# Sequence Variation in a Nanobody Against a DUF3194 Domain-Containing Protein

The target was a DUF3194 domain-containing protein from Methanobacteriaceae; the sequence shown may be one domain of it.

Target sequence: MKKLKSLNQEELDEISDFLSSTAIDYILSKVSSKELLDIDVNIEISYKTELDVDMSIALDFDEFSSCNNELINQTIDISLSALDSFLDSYRE

Starting nanobody, the first reference (both chains numbered sequentially): QVQLQESGGGLVQAGGSLRLSCAASGNVSRIYTVGWYRQAPGKEREFVAAIYPGDIINYADSVKGRFTISRDNAKNTVYLQMNSLKPEDTAVYYCASNALRYWGQGTQVTVSS

Predicted starting complex, target first:
Amino acid sequence: MKKLKSLNQEELDEISDFLSSTAIDYILSKVSSKELLDIDVNIEISYKTELDVDMSIALDFDEFSSCNNELINQTIDISLSALDSFLDSYRE
Amino acid sequence: QVQLQESGGGLVQAGGSLRLSCAASGNVSRIYTVGWYRQAPGKEREFVAAIYPGDIINYADSVKGRFTISRDNAKNTVYLQMNSLKPEDTAVYYCASNALRYWGQGTQVTVSS
């Protein structure tokens, strides 16, 4: 795997936008708009010697729908898997 | 500015096939995931299929085994191959990207029995 180039703040913002968009896309592919009231995606990125990403998701469902931690874990897994490929444009 | 344009819809008999195209233009470097959604009259829009970076693919259960999504990056185009079509597949099909931030105007697919 090639090393990441130095990243500026605009590039870190692009990575954050990519992750949040990907997470929202995946969640919307799995639940109907009638069940889901809100999606809150929090992404913390730091880049010192390596890229460090912390991703957390909170979902707010209709009172008649069950909360699903499995969906959250799947969403994070898919988003981080897609990130590996997305980062190819940032490798030296 | 990103624009998405669907094409390839039409009228087809049950059991038939169609291939839809979603062509992207403008600032295409900002397009990450491309997904297909559909909406029949009087129903909510529903997810059909998506292709993510790294060719990660997700299908709705109702279309698995019948529909195939693919991407041609040289043409900035995503395809949806729809086989074994059923009347229940009748809808306007939309392509969309980036948490529905960008989406097209739709293409009509009508499957007659």

Nothing here was tested at the bench: the structures, and every effect on binding, are a model's predictions.

## P53→Y

Our model suggests that the P53→Y replacement, in CDR2, enhanced recognition of the target. P53 had packed on target residues F18 and A82. Y53 kept F18 and exchanged A82 for S85 and F86. Elsewhere, binder Y52 gained packing on D25 but lost T22, and binder Y32 lost its hydrogen bond to D17. The likely benefit was the larger aromatic surface that tyrosine offered to a patch containing two phenylalanines. The mutant became the new reference.

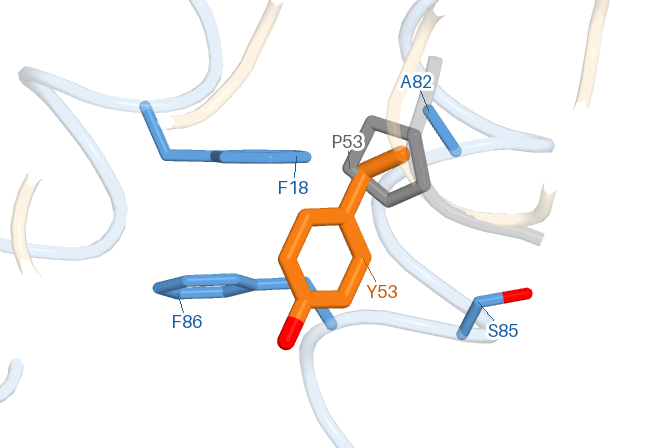
Close-up of P53→Y with target residues F18, A82, S85 and F86; the old side chain is gray, the new one orange and the target's residues blue. Only one of the repeated predictions is pictured each time, with dashes for its possible hydrogen bonds; the description keeps to bonds found in a majority of the models.

## R30→S

By the model's reckoning, the R30→S mutant was about as good a binder as the reference. R30, in CDR1, had made only light contact with the acidic target residues E10 and E14, and S30 made no steady contact at all. Binder Y32 picked up packing on S21, while binder A99 lost its own packing there. Removing the positive charge probably cost little because the arginine was not firmly engaged in this reference. The reference was retained.

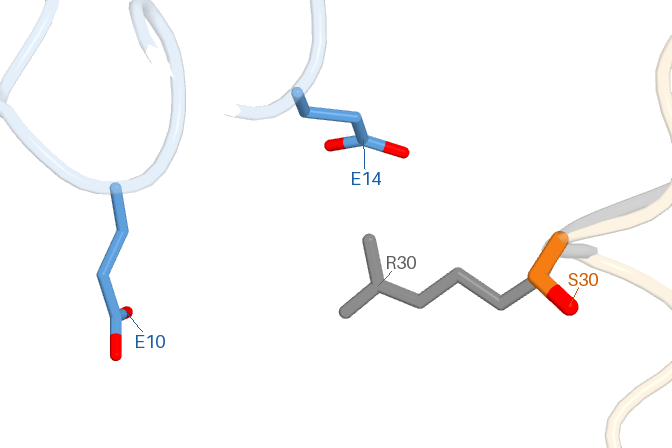
Close-up of R30→S with target residues E10 and E14.

## R30→K

With lysine swapped in by the R30→K replacement, the binder was predicted to bind much like the reference. This mutant kept the positive charge at position 30, where serine had removed it. K30 still touched target E14 lightly, but no longer reached E10. Since neither lysine nor serine changed the prediction noticeably, the charge at this CDR1 position appeared to matter little in this background. The reference again stood.

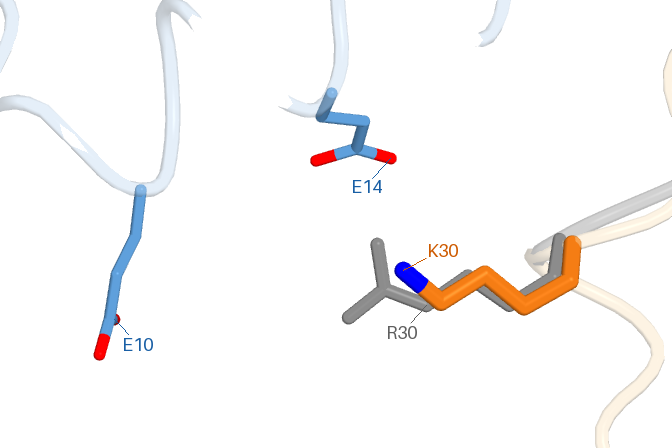
Close-up of R30→K with target residues E10 and E14.

## Y32→H

The Y32→H replacement, also in CDR1, plausibly left binding to the target about the same, according to the model. Y32 had packed on the target's F18 and F86. H32 held on to F18, lost F86, and added packing on D17 and a hydrogen bond to S21. A plausible reading is that new polar contacts made up for the lost aromatic packing. The mutant was not carried forward.

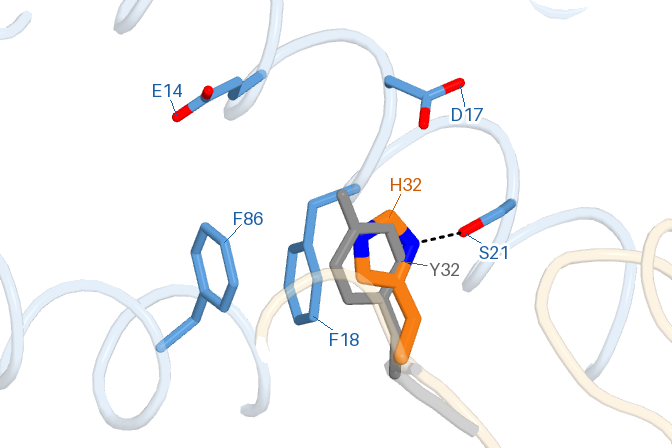
Close-up of Y32→H with target residues E14, D17, F18, S21 and F86.

## Y53→N

The Y53→N mutant was predicted to be likely on par with the reference. It returned to the CDR2 position altered first, this time with a small polar side chain. N53 packed on the target's F18, A82 and F86 and formed a hydrogen bond to S85, where Y53 had packed on F18, S85 and F86. Binder R30 gained a salt bridge with D17, and the backbone of binder G54 a hydrogen bond to S85. The added polar contacts may have offset the loss of aromatic surface. Y53 stayed in the reference.

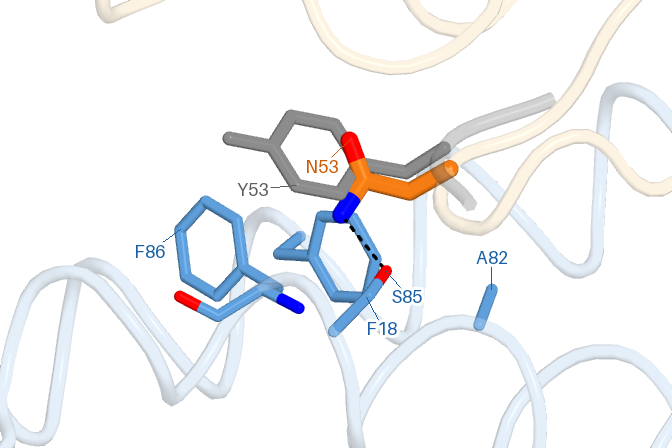
Close-up of Y53→N with target residues F18, A82, S85 and F86.

## N58→D

With the N58→D replacement, in CDR2, predicted binding came out stronger than for the reference. N58 had made hydrogen bonds to target residues S29 and K30; D58 made a salt bridge with K30 instead. The rest of the interface shifted too. Binder Y52 gained T22 and I78 but lost D25, A99 lost its packing on S21, and R101 lost its salt bridge with D17. The likeliest reason for the gain is charge, a negative side chain having been placed opposite a lysine. The mutant became the new reference.

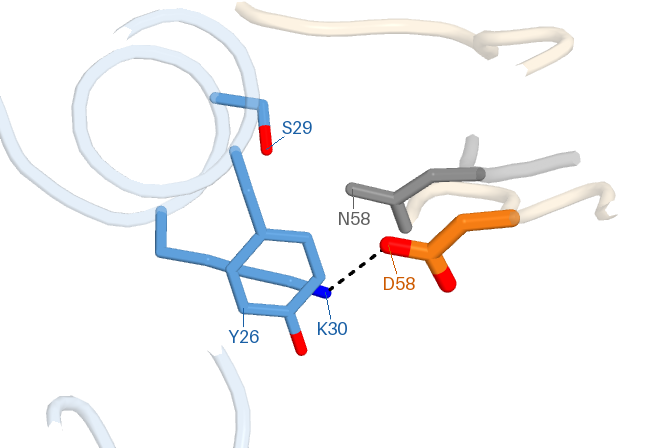
Close-up of N58→D with target residues Y26, S29 and K30.

## G54→H with A99→M

Our model suggests that the paired replacements G54→H, in CDR2, and A99→M, in CDR3, severely hindered recognition of the target. The contacts do not explain so large a loss. H54 packed on target S85, which G54 had only grazed. M99 packed on S21 and I24, where A99 had packed on I24 alone, and the backbone hydrogen bond from position 99 to D25 survived. Both changes added bulk, but with the two made together neither can be blamed. The reference was kept.

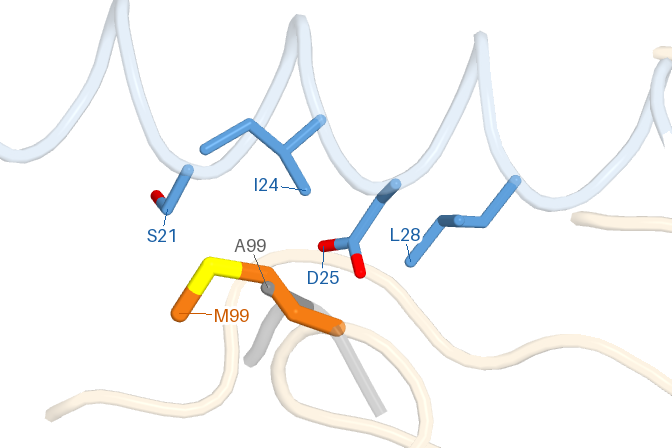
Close-up of A99→M with target residues S21, I24, D25 and L28.

## Y32→W with I57→T

By the model's reckoning, the mutant combining Y32→W, in CDR1, with I57→T, in CDR2, was a stronger binder than the reference. Y32 had packed on the target's F18, S21 and F86; W32 covered all three and also E14 and D17. Neighbouring R30 now formed a salt bridge with E14 and packed on D17. Position 57 had no steady target contact before or after. The broader aromatic side chain of tryptophan is a reasonable explanation, though the pair was not separated and I57→T may have contributed. Both replacements were carried into the new reference.

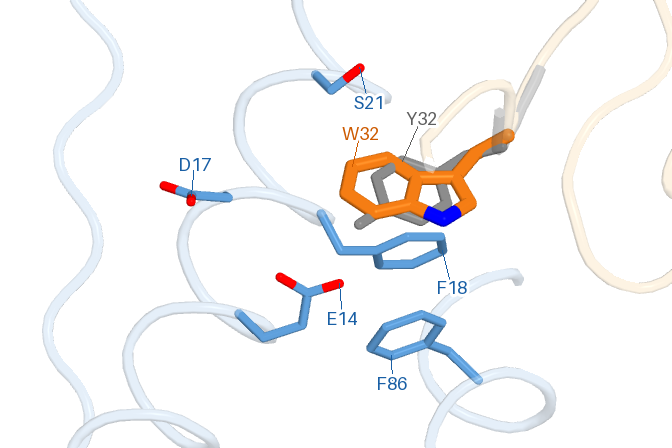
Close-up of Y32→W with target residues E14, D17, F18, S21 and F86.

## Y52→V

With valine swapped in by the Y52→V replacement, the binder was predicted to end up weaker than the reference. Y52, in CDR2, had packed on target residues T22, Y26 and I78. V52 kept only I78, and binder I56 lost its own packing on that same residue. Valine is hydrophobic but much smaller than tyrosine, so it probably left part of this surface uncovered. The reference did not change.

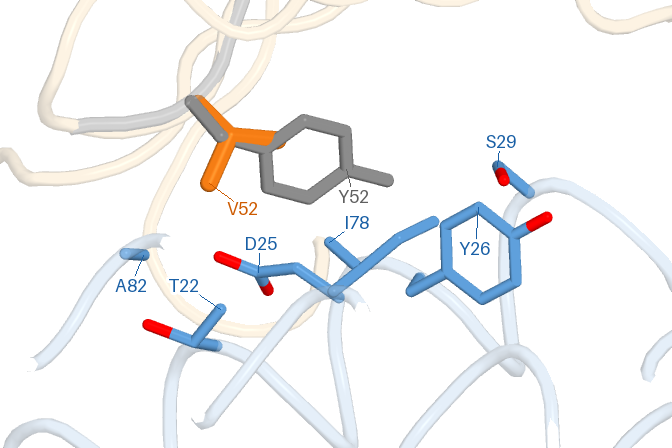
Close-up of Y52→V with target residues T22, D25, Y26, S29, I78 and A82.

## Y53→P

The Y53→P replacement, which restored the starting residue at this position, plausibly made the binder worse at holding the target, in the model's view. P53 packed on the target's F18 and A82, giving up the contacts of Y53 with S85 and F86. Binder R30 also lost its packing on D17. The result mirrored the first mutant and suggests that proline's small, nonpolar side chain suited this patch less well than tyrosine, even with W32 and D58 present. Y53 was retained.

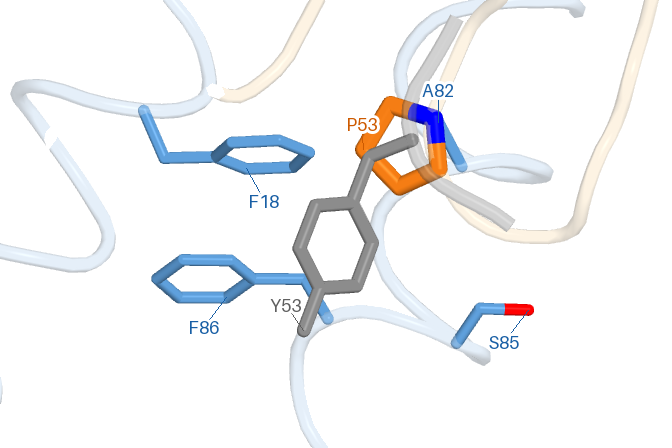
Close-up of Y53→P with target residues F18, A82, S85 and F86.

## Y53→S with D58→S

The double mutant Y53→S and D58→S, both in CDR2, was predicted to be likely a looser binder than the reference. S53 packed on F18 and A82 and made a hydrogen bond to the backbone of target A82, while contacts with S85 and F86 disappeared. S58 replaced the salt bridge with K30 by a hydrogen bond to S29. Binder Y52 lost T22 and I78 but gained packing on D25 and a hydrogen bond to S29; A99 gained packing on S21, and R30 lost its packing on D17. Lost aromatic surface and lost charge could each have contributed, and their shares cannot be told apart. Neither replacement was kept.

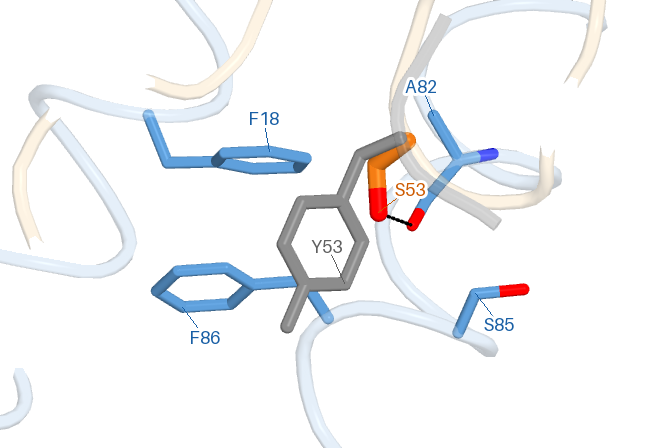
Close-up of Y53→S with target residues F18, A82, S85 and F86.

## Y52→F

With the Y52→F replacement, predicted binding came out weaker than for the reference. F52 still packed on target Y26 and gained D25, but lost T22 and I78. Some contacts improved elsewhere: binder D58 gained a hydrogen bond to S29, A99 packing on S21, and R101 a salt bridge with D17. Others went, with R30 losing D17, W32 losing S21 and I56 losing S81. Phenylalanine keeps the ring and lacks only the hydroxyl, so that polar group probably helped, although the mixed contact changes do not show how. Y52 was retained.

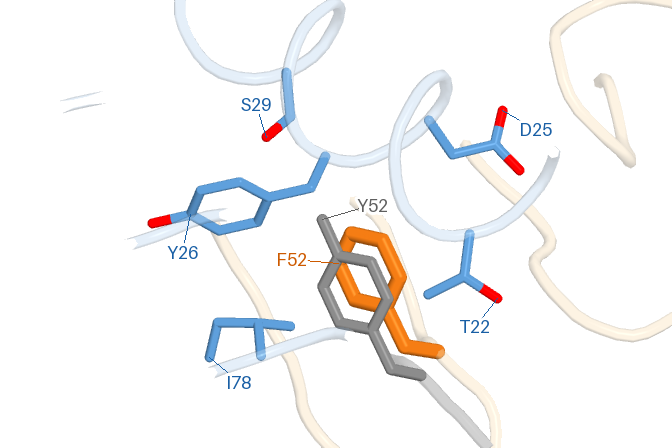
Close-up of Y52→F with target residues T22, D25, Y26, S29 and I78.

## D58→E

Our model suggests that the D58→E replacement hindered recognition of the target. The salt bridge with K30 persisted, and E58 even added packing on the target's Y26 and I78. Away from the site, however, binder R30 lost both its salt bridge with E14 and its packing on D17. Glutamate carries the same charge on a longer side chain, so the extra length may have been unwelcome, but the local contacts alone do not account for the loss. D58 remained in the reference.

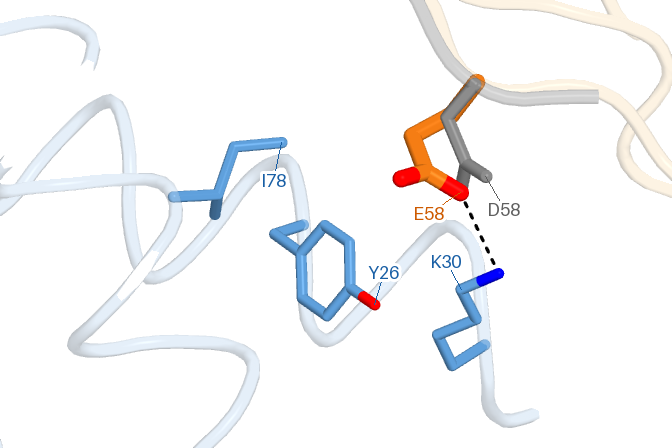
Close-up of D58→E with target residues Y26, K30 and I78.

## N98→V

By the model's reckoning, the N98→V mutant was about as good a binder as the reference. N98, in CDR3, had only brushed target D25. V98 made a backbone hydrogen bond to D25 and packed on L28, while binder L100 lost its own packing on L28. Binder A99 gained packing on S21. One hydrophobic contact with L28 seems to have taken the place of another, which may be why little changed. N98 stayed.

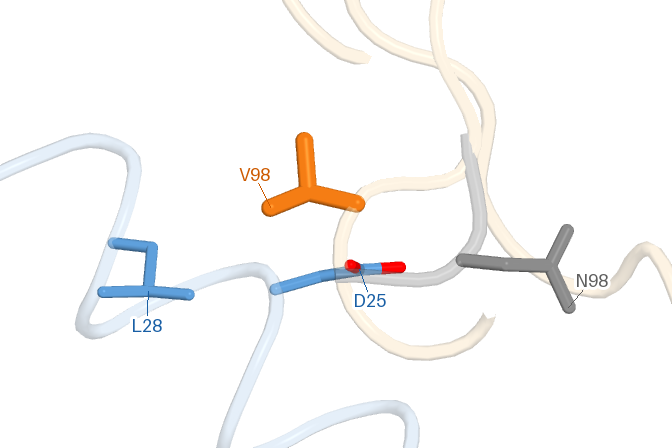
Close-up of N98→V with target residues D25 and L28.

## W32→M

With methionine swapped in by the W32→M replacement, the binder was predicted to be weaker than the reference. M32 packed only on the target's F18 and F86, losing E14, D17 and S21. Binder R30 lost its salt bridges with E14 and D17 and its packing on D17, though binder T33 gained a hydrogen bond to D25. Methionine is hydrophobic but lacks tryptophan's broad aromatic surface, which probably explains much of the loss. W32 was kept.

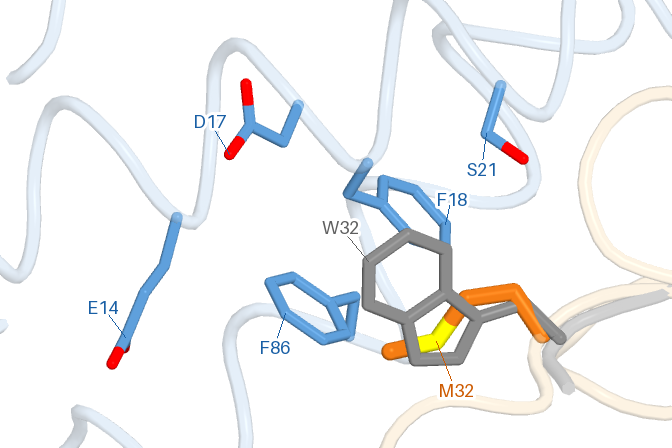
Close-up of W32→M with target residues E14, D17, F18, S21 and F86.

## A99→Y

The A99→Y replacement, in CDR3, plausibly left binding to the target about the same, according to the model. The backbone hydrogen bond from position 99 to target D25 was preserved. Y99 added packing on S21 and I24, while binder R30 lost its packing on D17. The added aromatic bulk was evidently tolerated in the model, but brought no clear predicted benefit. The reference was unchanged.

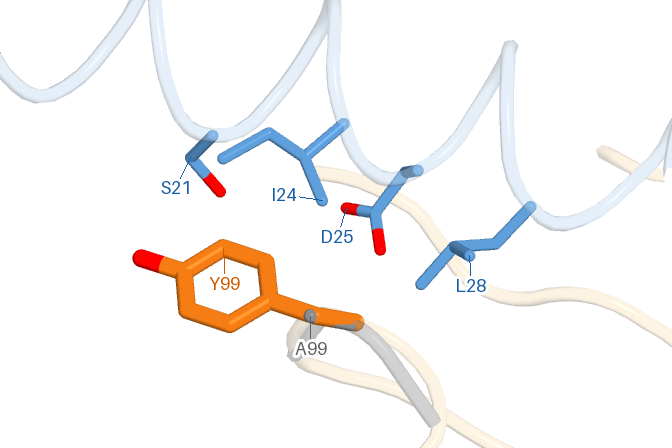
Close-up of A99→Y with target residues S21, I24, D25 and L28.

## The final design

The last reference was the best design overall. It differed from the starting nanobody by P53→Y, N58→D, Y32→W and I57→T, and was predicted to be a far stronger binder.

Final sequence: QVQLQESGGGLVQAGGSLRLSCAASGNVSRIWTVGWYRQAPGKEREFVAAIYYGDITDYADSVKGRFTISRDNAKNTVYLQMNSLKPEDTAVYYCASNALRYWGQGTQVTVSS

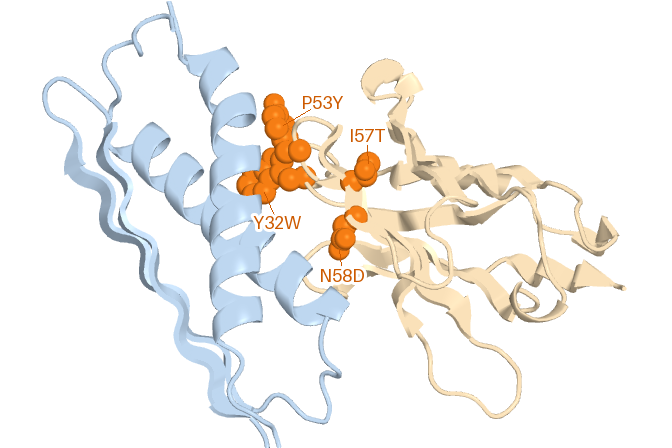
The whole final complex, with the target in pale blue, the binder in pale orange and the side chains that differ from the start as orange spheres.

## What this target asks of a binder

The predictions favor a broad aromatic side chain at position 32, set against the target's F18, S21 and F86 and the nearby acids E14 and D17. Tryptophan was the best found, with the caveat that it arrived together with I57→T; methionine in its place was predicted to be weaker.

At position 53, tyrosine suited the patch formed by F18, S85 and F86. Asparagine matched it in an earlier background, so a polar side chain can serve, whereas proline is best avoided. Serine was tried only alongside a change at position 58 and remains unresolved.

Position 58 favors a negative charge facing K30, and aspartate in particular: glutamate kept the salt bridge yet was predicted to be weaker. Position 52 favors an intact tyrosine near T22, Y26 and I78, since both valine and phenylalanine were predicted to weaken binding.

Other positions appeared more forgiving. Serine and lysine were tolerated at position 30, but only before W32 was present, when R30 was lightly engaged. Valine at position 98 and tyrosine at position 99 changed little. The combination of H54 and M99 should be avoided, though which of the two did the harm is unknown.